# A minibinder for an arginine-rich face of a pterin diphosphokinase

An arginine on a β-strand sits at the heart of this site, with more arginines on the surrounding loops and a nearby helix. The target is 2-amino-4-hydroxy-6-hydroxymethyldihydropteridine diphosphokinase, a folate biosynthesis enzyme, here from the Terrabacteria group.

Target sequence: MPPRRREATAFLGLGSNLGDRLAHLQDAVDLLHSRPGLRVVKLSSAYETEPVGGEHVGDEFLNLVVRVATRASPQRLLTASQAVEQALGRVRTVRWGPRTIDVDILLYDQRAVQTRRLQIPHPRLHERAFVLVPLCELAPDHPLPDGRTVAEVRDALGAAAGVEVSQLEVELPTSRNGGARA

Starting binder, 72 residues: LSVDSLSPDIKARLRRAGEDALEEYPDAPRDEVVITIRPLRQAKGYQWFEIAVRWGDETIIVYYGIPLEELQ

Folding the sequences together gives this model.
């Protein structure tokens, strides 16, 4: 029986700059994976903006990119991403501002979408080493509408000063929680 | 390149990409929506398409790249 929609590959950028950043990223990955029709397939390394020995100092970001497989449209994927942000913000709203967790759609297959609520590829992708570096781990050859690959855009940005791999590691949910979803 | 010569699977993928954008416009009268597909440039092994979704005075543009090997 043929499915109504082909499974798409999408890449989401996750970032946290408040409190237990690792726990927030892990919770976001786990929540994304728990959503019907969404599977987290691969994670990049986590990266810190201007790390000083791998520990969080002040309000520096911890960022990573996840590859997901989904049958959701780009618009429904946006809704799922926003639900994850809200769930983690609602849990932590007393102490963590609106930056507890950010979940951004970076790429969705080879589509460019520019509607009122959704811009894919992310409009600032070409400016953001903290997105491009981890994205390039997962999808260096991904084509962009302007004819470049992700790797070429990363290289055109130049040196990734202040973006370094973190000692903190987020775990893929299938290594911890795969049986409940079958 | 003619859109009419594309495989039914590729045409369906392109039309669905336009239909996905309509999810943000639930009040668009579906019987008035016209989706047109126009080939654009080729770049780095991909053929790019413009998918225009129109109704009334509204227009939404979506772009989609199909690998050239899938067009043959």
């Amino acid at each position: 029986m043929p499915p109504r929609r082909r499974e798409a590959t999408a890449f989401l950028g996750l970032g946290s700059n408040l409190g237990d950043r690792l726990a927030h990223l892990q919770d976001a990955v786990d929540l994304l994976h728990s959503r019907p029709g969404l599977r987290v397939v691969k994670l990049s390394s986590a990266y810190e903006t201007e790390p000083v020995g791998g520990e969080h100092v002040g309000d520096e970001f911890l960022n990573l990119v996840v590859r997901v497989a989904t049958r959701a449209s780009p618009q429904r994927l946006l809704t799922a991403s926003q639900a994850v942000e809200q769930a983690l913000g609602r849990v932590r709203t007393v102490r963590w501002g609106p930056r507890t967790i950010d979940v951004d759609i970076l790429l969705y297959d080879q589509r460019a979408v520019q509607t009122r609520r959704l811009q894919i590829p992310h409009p600032r992708l070409h400016e953001r080493a903290f997105v491009l570096v981890p994205l390039c781990e997962l999808a260096p050859d991904h084509p962009l509408p302007d004819g470049r690959t992700v790797a070429e855009v990363r290289d055109a940005l130049g040196a990734a000063a202040g973006v370094e791999v973190s000692q903190l590691e987020v775990e893929l949910p299938t290594s911890r929680n795969g049986g409940a979803r079958a | 390149l003619s859109v009419d010569s594309l495989s039914p699977d590729i045409k369906a993928r392109l039309r669905r990409a336009g239909e996905d954008a309509l999810e943000e416009y639930p009040d668009a009268p579906r019987d008035e929506v016209v989706i047109t597909i126009r080939p654009l440039r080729q770049a780095k092994g991909y053929q790019w398409f413009e998918i225009a979704v129109r109704w009334g005075d509204e227009t939404i543009i979506v772009y989609y790249g199909i690998p050239l090997e899938e067009l043959q």

All structures and outcomes here were computed, with each swap judged from a predicted interface and nothing measured.

The binder's first helix ran past that central arginine, target Arg111, while its third strand paired with the backbone of target Gln110 and Ala112. Binder Tyr46 and Trp48, on the second strand, lay against target Gln110 and the loop from Pro143 to Pro145. Each step was compared with the working design, the best variant up to that point.

## Step 1: p.Glu24Asp

Binder Glu24, on the first helix, hydrogen-bonded to target Gln75, Thr115 and the backbone of Arg117. Shortening it to aspartate gave a poorer predicted binder. The variant could not be placed reliably, so a loss of reach in this background is only a guess.

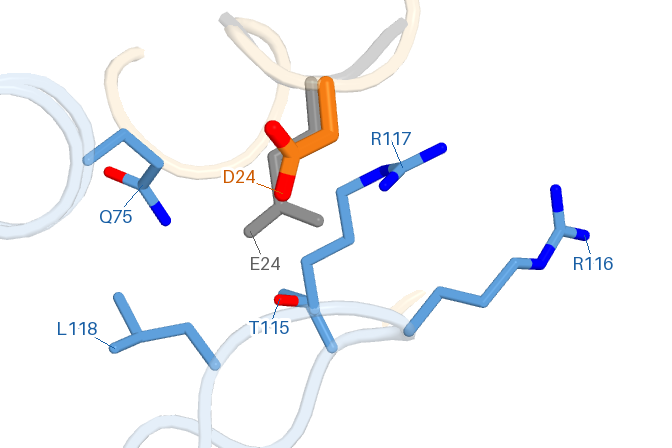
The p.Glu24Asp variant laid onto the earlier pose by target Gln75, Thr115 and Arg117, with the old side chain gray, the new one orange and target residues blue. Here and below, any dashes link polar atoms that lie close in one sampled model; the description keeps to bonds found in a majority of the models.

## Step 2: p.Asp9Phe/p.Asp20Asn

On the same helix, binder Asp9 formed a salt bridge with target Arg6, and binder Asp20 with target Arg5 and Arg111. With both replaced, the modelled interface deteriorated. No dependable pose emerged, but removing acids from so basic a surface probably cost attraction.

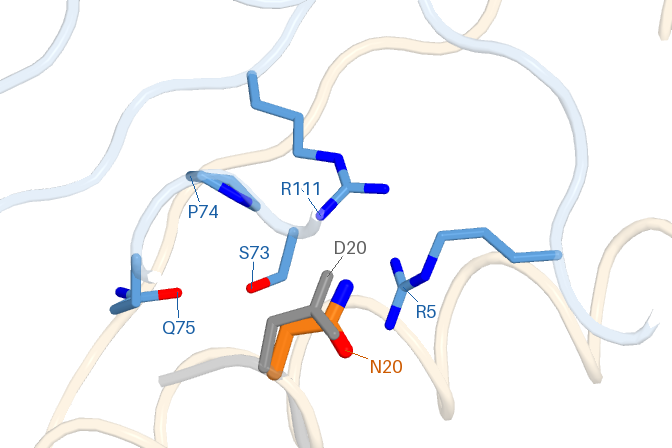
The p.Asp20Asn swap overlaid on the earlier pose, near target Arg5 and Arg111.

## Step 3: p.Ala21Ile/p.Lys44Asn

Binder Ala21, in the helix, grazed target Gln75 and Thr115, while the binder's loop residue Lys44 engaged target Gly147 and Glu152. The variant was less likely to bind, by the model. Its placement was uncertain, and either crowding by isoleucine or loss of the lysine's salt bridge could have been responsible.

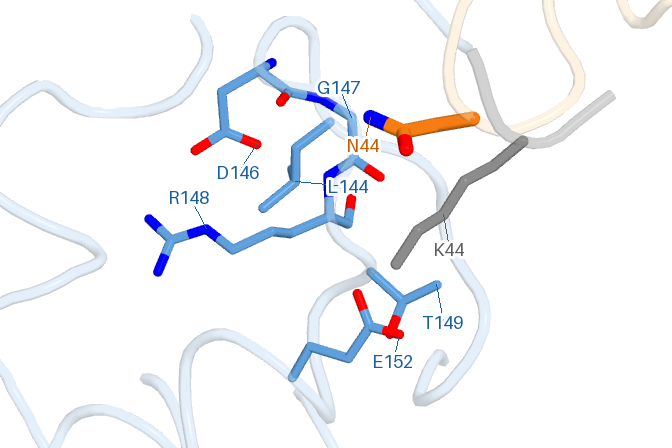
The p.Lys44Asn swap laid onto the earlier pose, beside target Gly147 and Glu152.

## Step 4: p.Ala21Ser/p.Glu24His

Binder Ala21 and Glu24, a helical turn apart, both faced target Gln75 and Thr115. Changing them to serine and histidine was predicted to be damaging. There was no trustworthy pose to inspect, though histidine may be a poor substitute for a carboxylate that accepts hydrogen bonds.

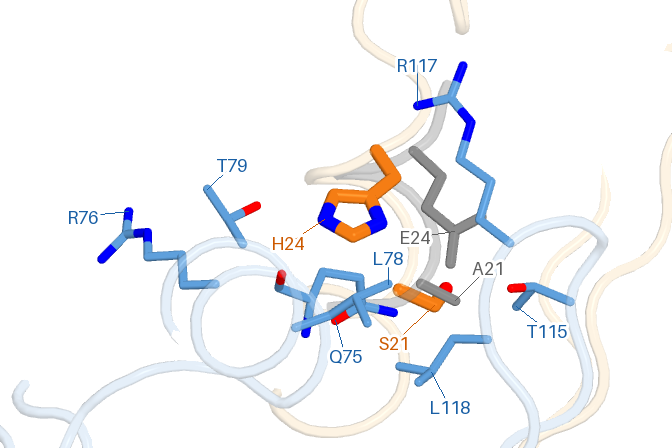
The p.Ala21Ser/p.Glu24His swaps with target Gln75, Thr115 and Arg117.

## Step 5: p.Asp20Glu/p.Arg41Lys

Besides bridging arginines, binder Asp20 nestled against target Ser73 and Pro74. Binder Arg41, on the first strand, hydrogen-bonded to the backbone of target Pro145. Both swaps conserved charge, yet the modelled interface deteriorated. The pose was unresolved, but geometry presumably mattered at one or both positions.

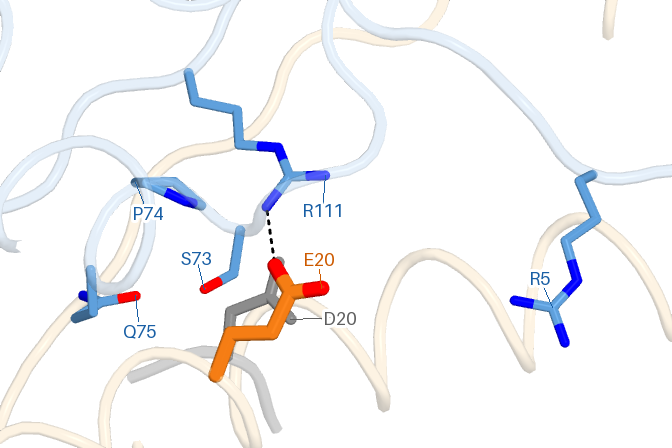
The p.Asp20Glu swap among target Arg5, Ser73, Pro74 and Arg111.

## Step 6: p.Glu23Tyr/p.Gly65Thr

The binder's helical Glu23 made a hydrogen bond to target Ser73 and a salt bridge to Arg76, and its third-strand Gly65 paired with target Gln110. This combination was a poorer predicted binder and had no convincing placement. Lost charge or a branched side chain crowding the paired backbones might explain it.

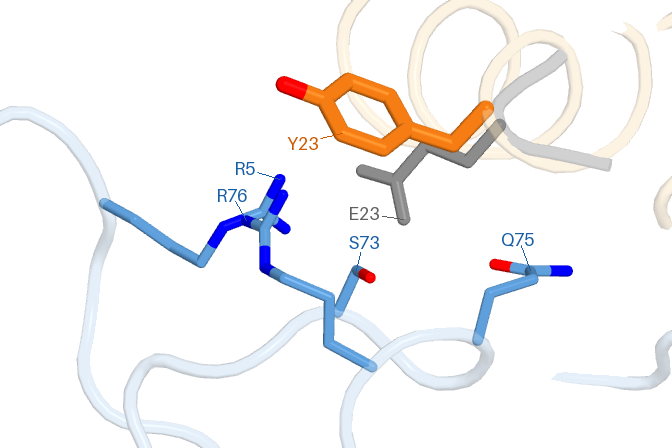
The p.Glu23Tyr swap superposed on the earlier pose, near target Ser73, Gln75 and Arg76.

## Step 7: p.Lys44His

Binder Lys44 hydrogen-bonded to the backbone of target Gly147 and formed a salt bridge with Glu152. Histidine was predicted to be tolerated, and the starting sequence remained the working design. The ring kept the glycine contacts without the salt bridge, suggesting that this charge pair contributed little.

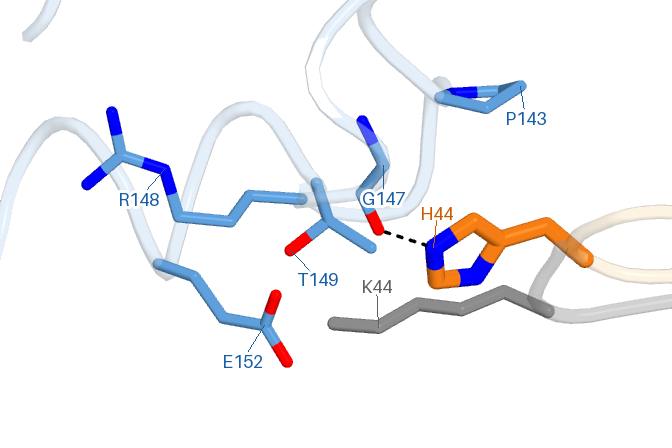
The p.Lys44His swap beside target Gly147 and Glu152.

## Step 8: p.Ala17Ser/p.Tyr64Gln

Binder Ala17, from the helix, and Tyr64, from the third strand, both rested against target Arg111. The modelled interface improved, and this became the working design.

Both new residues still touched the arginine, and the serine added a hydrogen bond to it. Elsewhere, binder Lys44 met target Thr149, and binder Asp9 lost its bridge to target Arg6. A better fit around the arginine seems plausible, though this step could not separate the swaps.

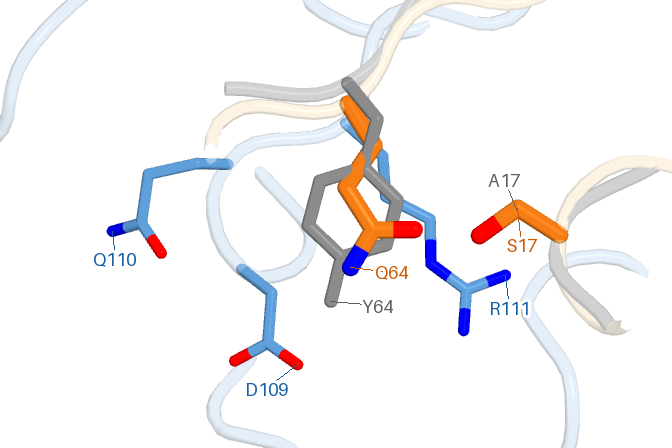
The p.Ala17Ser/p.Tyr64Gln swaps around target Gln110 and Arg111.

## Step 9: p.Gln64Met

Binder Gln64 lay along target Arg111. Methionine left the modelled interface about as good and was not kept. It made the same contact, while the hydrogen bond from binder Ser17 shifted to a backbone one. A flexible, uncharged side chain apparently sufficed, with or without an amide.

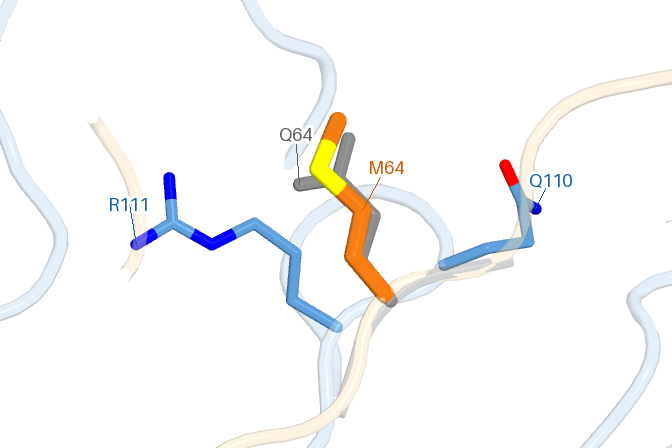
The p.Gln64Met swap next to target Gln110 and Arg111.

## Step 10: p.Asp27Glu

Binder Asp27, in the loop after the helix, had no consistent target contact. Glutamate made a better predicted binder and was carried forward. It formed a salt bridge with target Arg116, whose backbone also gained hydrogen bonds from binder Glu24 and Tyr25. The extra methylene probably brought the charge within reach.

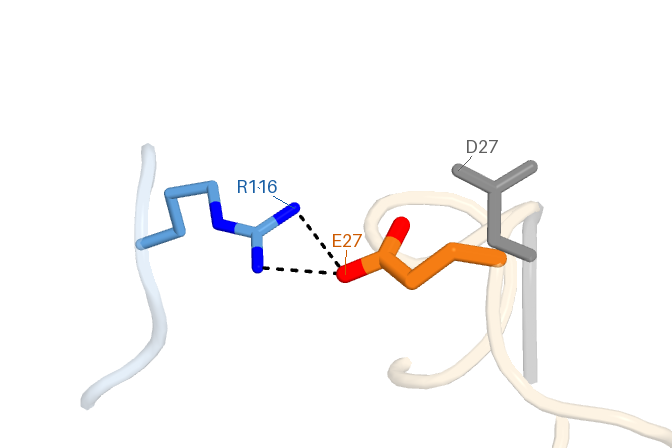
The p.Asp27Glu swap with target Arg116.

## Step 11: p.Glu23Asp

Binder Glu23 spanned target Ser73, Gln75 and Arg76. With aspartate there, the design was less likely to bind, by the model. Only the packing against target Gln75 survived, so the shorter acid seemingly could not reach its hydrogen-bond and salt-bridge partners.

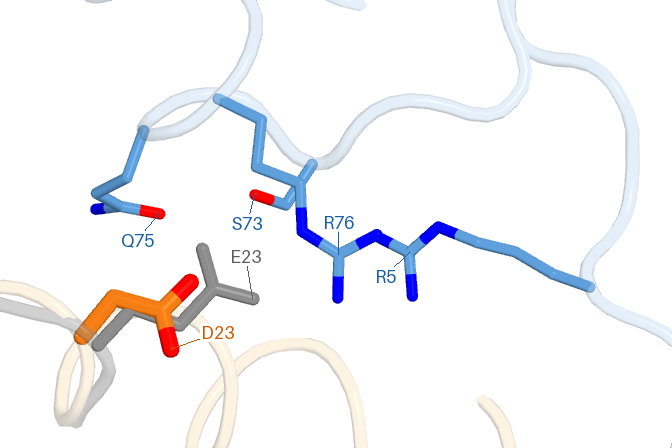
The p.Glu23Asp swap near target Ser73, Gln75 and Arg76.

## Step 12: p.Glu27Tyr/p.Ile60Leu

Binder Glu27 paired with target Arg116, while binder Ile60, on the third strand, just brushed target Thr115. The swaps were predicted to be damaging. Neither new residue held a target contact, and binder Tyr25 stopped packing against that arginine. The lost salt bridge is the likelier cause, although leucine was not tested alone.

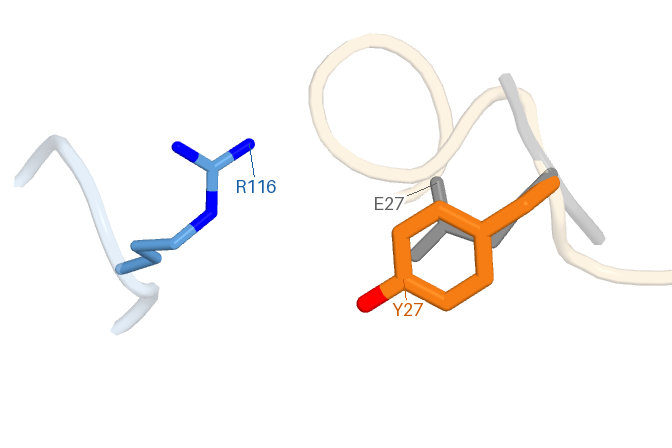
The p.Glu27Tyr swap with target Arg116.

## Step 13: p.Asp20Gln/p.Gln64Asp

Binder Asp20 and Gln64 both touched target Arg111, so these swaps in effect moved an acid from helix to strand. The modelled interface deteriorated sharply, leaving no credible pose. Charge probably has to be precisely placed here, though aspartate's low preference for strands may also have counted.

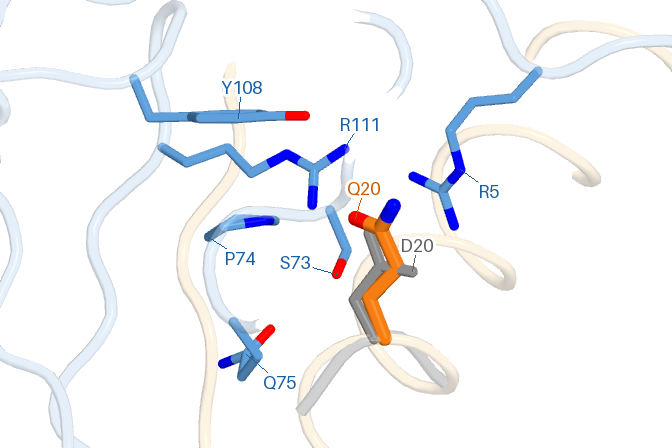
The p.Asp20Gln swap laid onto the earlier pose, among target Arg5, Pro74 and Arg111.

## Step 14: p.Glu24Asp/p.Arg41Phe

Binder Glu24 by now hydrogen-bonded to target Gln75, Thr115, Arg116 and Arg117, and binder Arg41 still reached the backbone of target Pro145. The pair was predicted to be advantageous and entered the working design.

Aspartate kept the bonds to target Gln75 and Thr115 and made a salt bridge with Arg117. Phenylalanine only skimmed the target loop around Gly147, where binder Ala43 took over packing from Lys44. The same aspartate had been damaging in step 1, so its effect may depend on the phenylalanine or on swaps adopted in between.

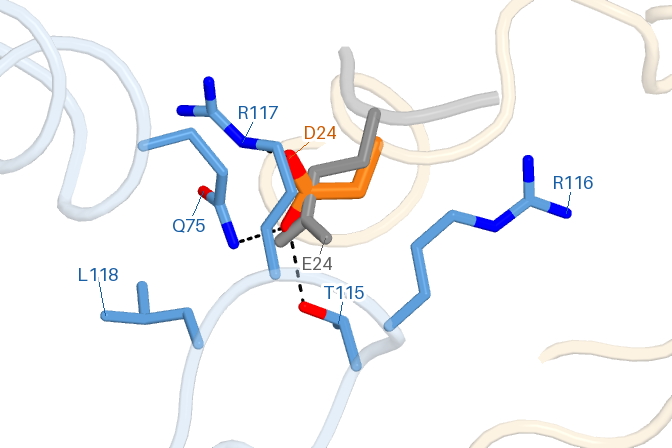
The p.Glu24Asp swap among target Gln75, Thr115 and Arg117.

## Step 15: p.Ser17Ala

Binder Ser17 hydrogen-bonded to target Arg111. Restoring alanine gave a comparable predicted binder, and serine stayed. Alanine retained the packing, binder Val62 also met the arginine, and binder Gln64 bonded to the backbone of target Gln110. The hydroxyl looked dispensable here, perhaps because those contacts compensated.

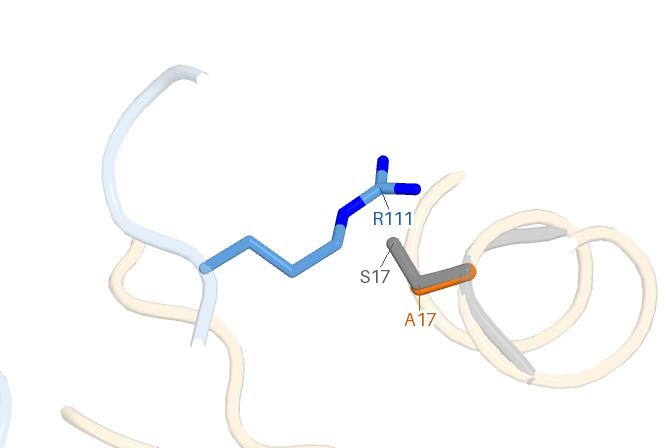
The p.Ser17Ala swap beside target Arg111.

## Step 16: p.Tyr63Ala

Binder Tyr63, on the third strand, packed against target Ala112 and shared a backbone hydrogen bond with it. Trimming it to alanine improved the modelled interface, and the swap was kept. The backbone bond remained, while binder Phe41 settled onto target Gly147 and binder Lys44 onto target Arg148. Removing the ring may have let the sheet seat better.

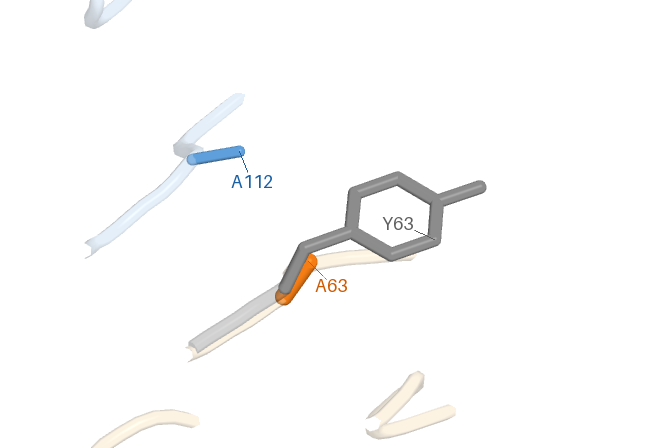
The p.Tyr63Ala swap next to target Ala112.

## Step 17: p.Arg16Ala

Binder Arg16, on the helix, leaned against target Arg5 despite their like charges. Alanine was about as likely to bind, by the model, and was not adopted. It made no lasting contact, so relief of repulsion may have been offset by lost packing.

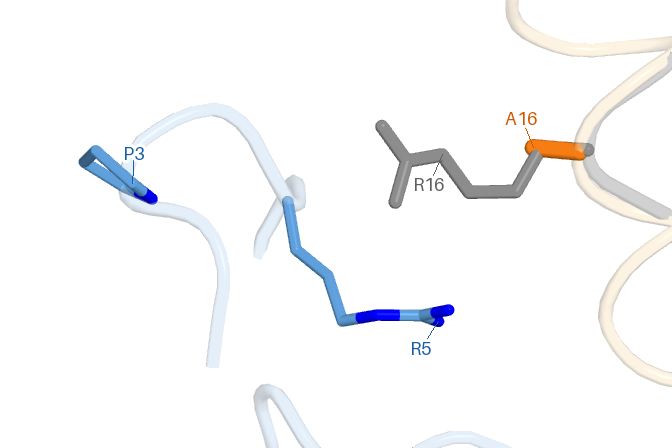
The p.Arg16Ala swap near target Pro3 and Arg5.

## The final design

The best design was that of step 16, a far better predicted binder than the start, with a confidently modelled interface. It carried p.Ala17Ser/p.Glu24Asp/p.Asp27Glu/p.Arg41Phe/p.Tyr63Ala/p.Tyr64Gln.

Final sequence: LSVDSLSPDIKARLRRSGEDALEDYPEAPRDEVVITIRPLFQAKGYQWFEIAVRWGDETIIVAQGIPLEELQ

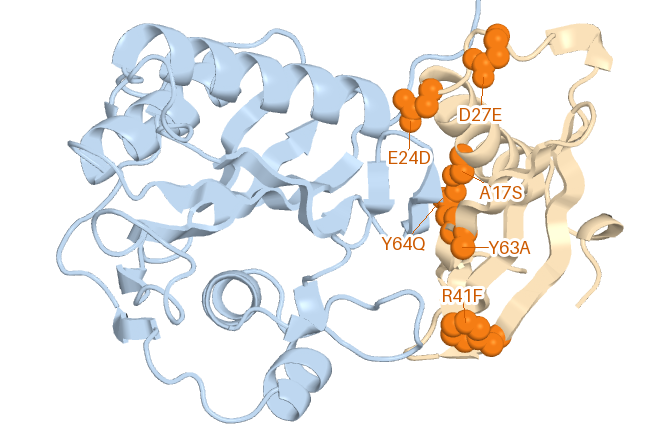
The whole final complex, with the target pale blue, the binder pale orange and side chains that differ from the start as orange spheres.

## What this target wants from a binder

The predictions favor acids of suitable length facing the target's arginines. Binder position 20 suits aspartate, bridging target Arg5 and Arg111, although its replacements were only tried alongside other swaps. Positions 23 and 27 suit glutamate, reaching target Arg76 and Arg116 respectively. Position 24 favors an acid beside target Gln75 and Thr115, with aspartate acceptable only in some backgrounds.

In the binder's sheet, the predictions favor small residues at 63 and 65, whose backbones pair with target Ala112 and Gln110, and a flexible, neutral side chain at 64. Binder Tyr46 and Trp48 supply aromatic packing but were never varied. Positions 16, 17 and 44 each tolerate at least one alternative.

By the model, the changes to avoid are removing or relocating the central acids and shortening the glutamates at 23 and 27. Added bulk at 21 or 65 is also suspect, though that evidence comes only from paired swaps.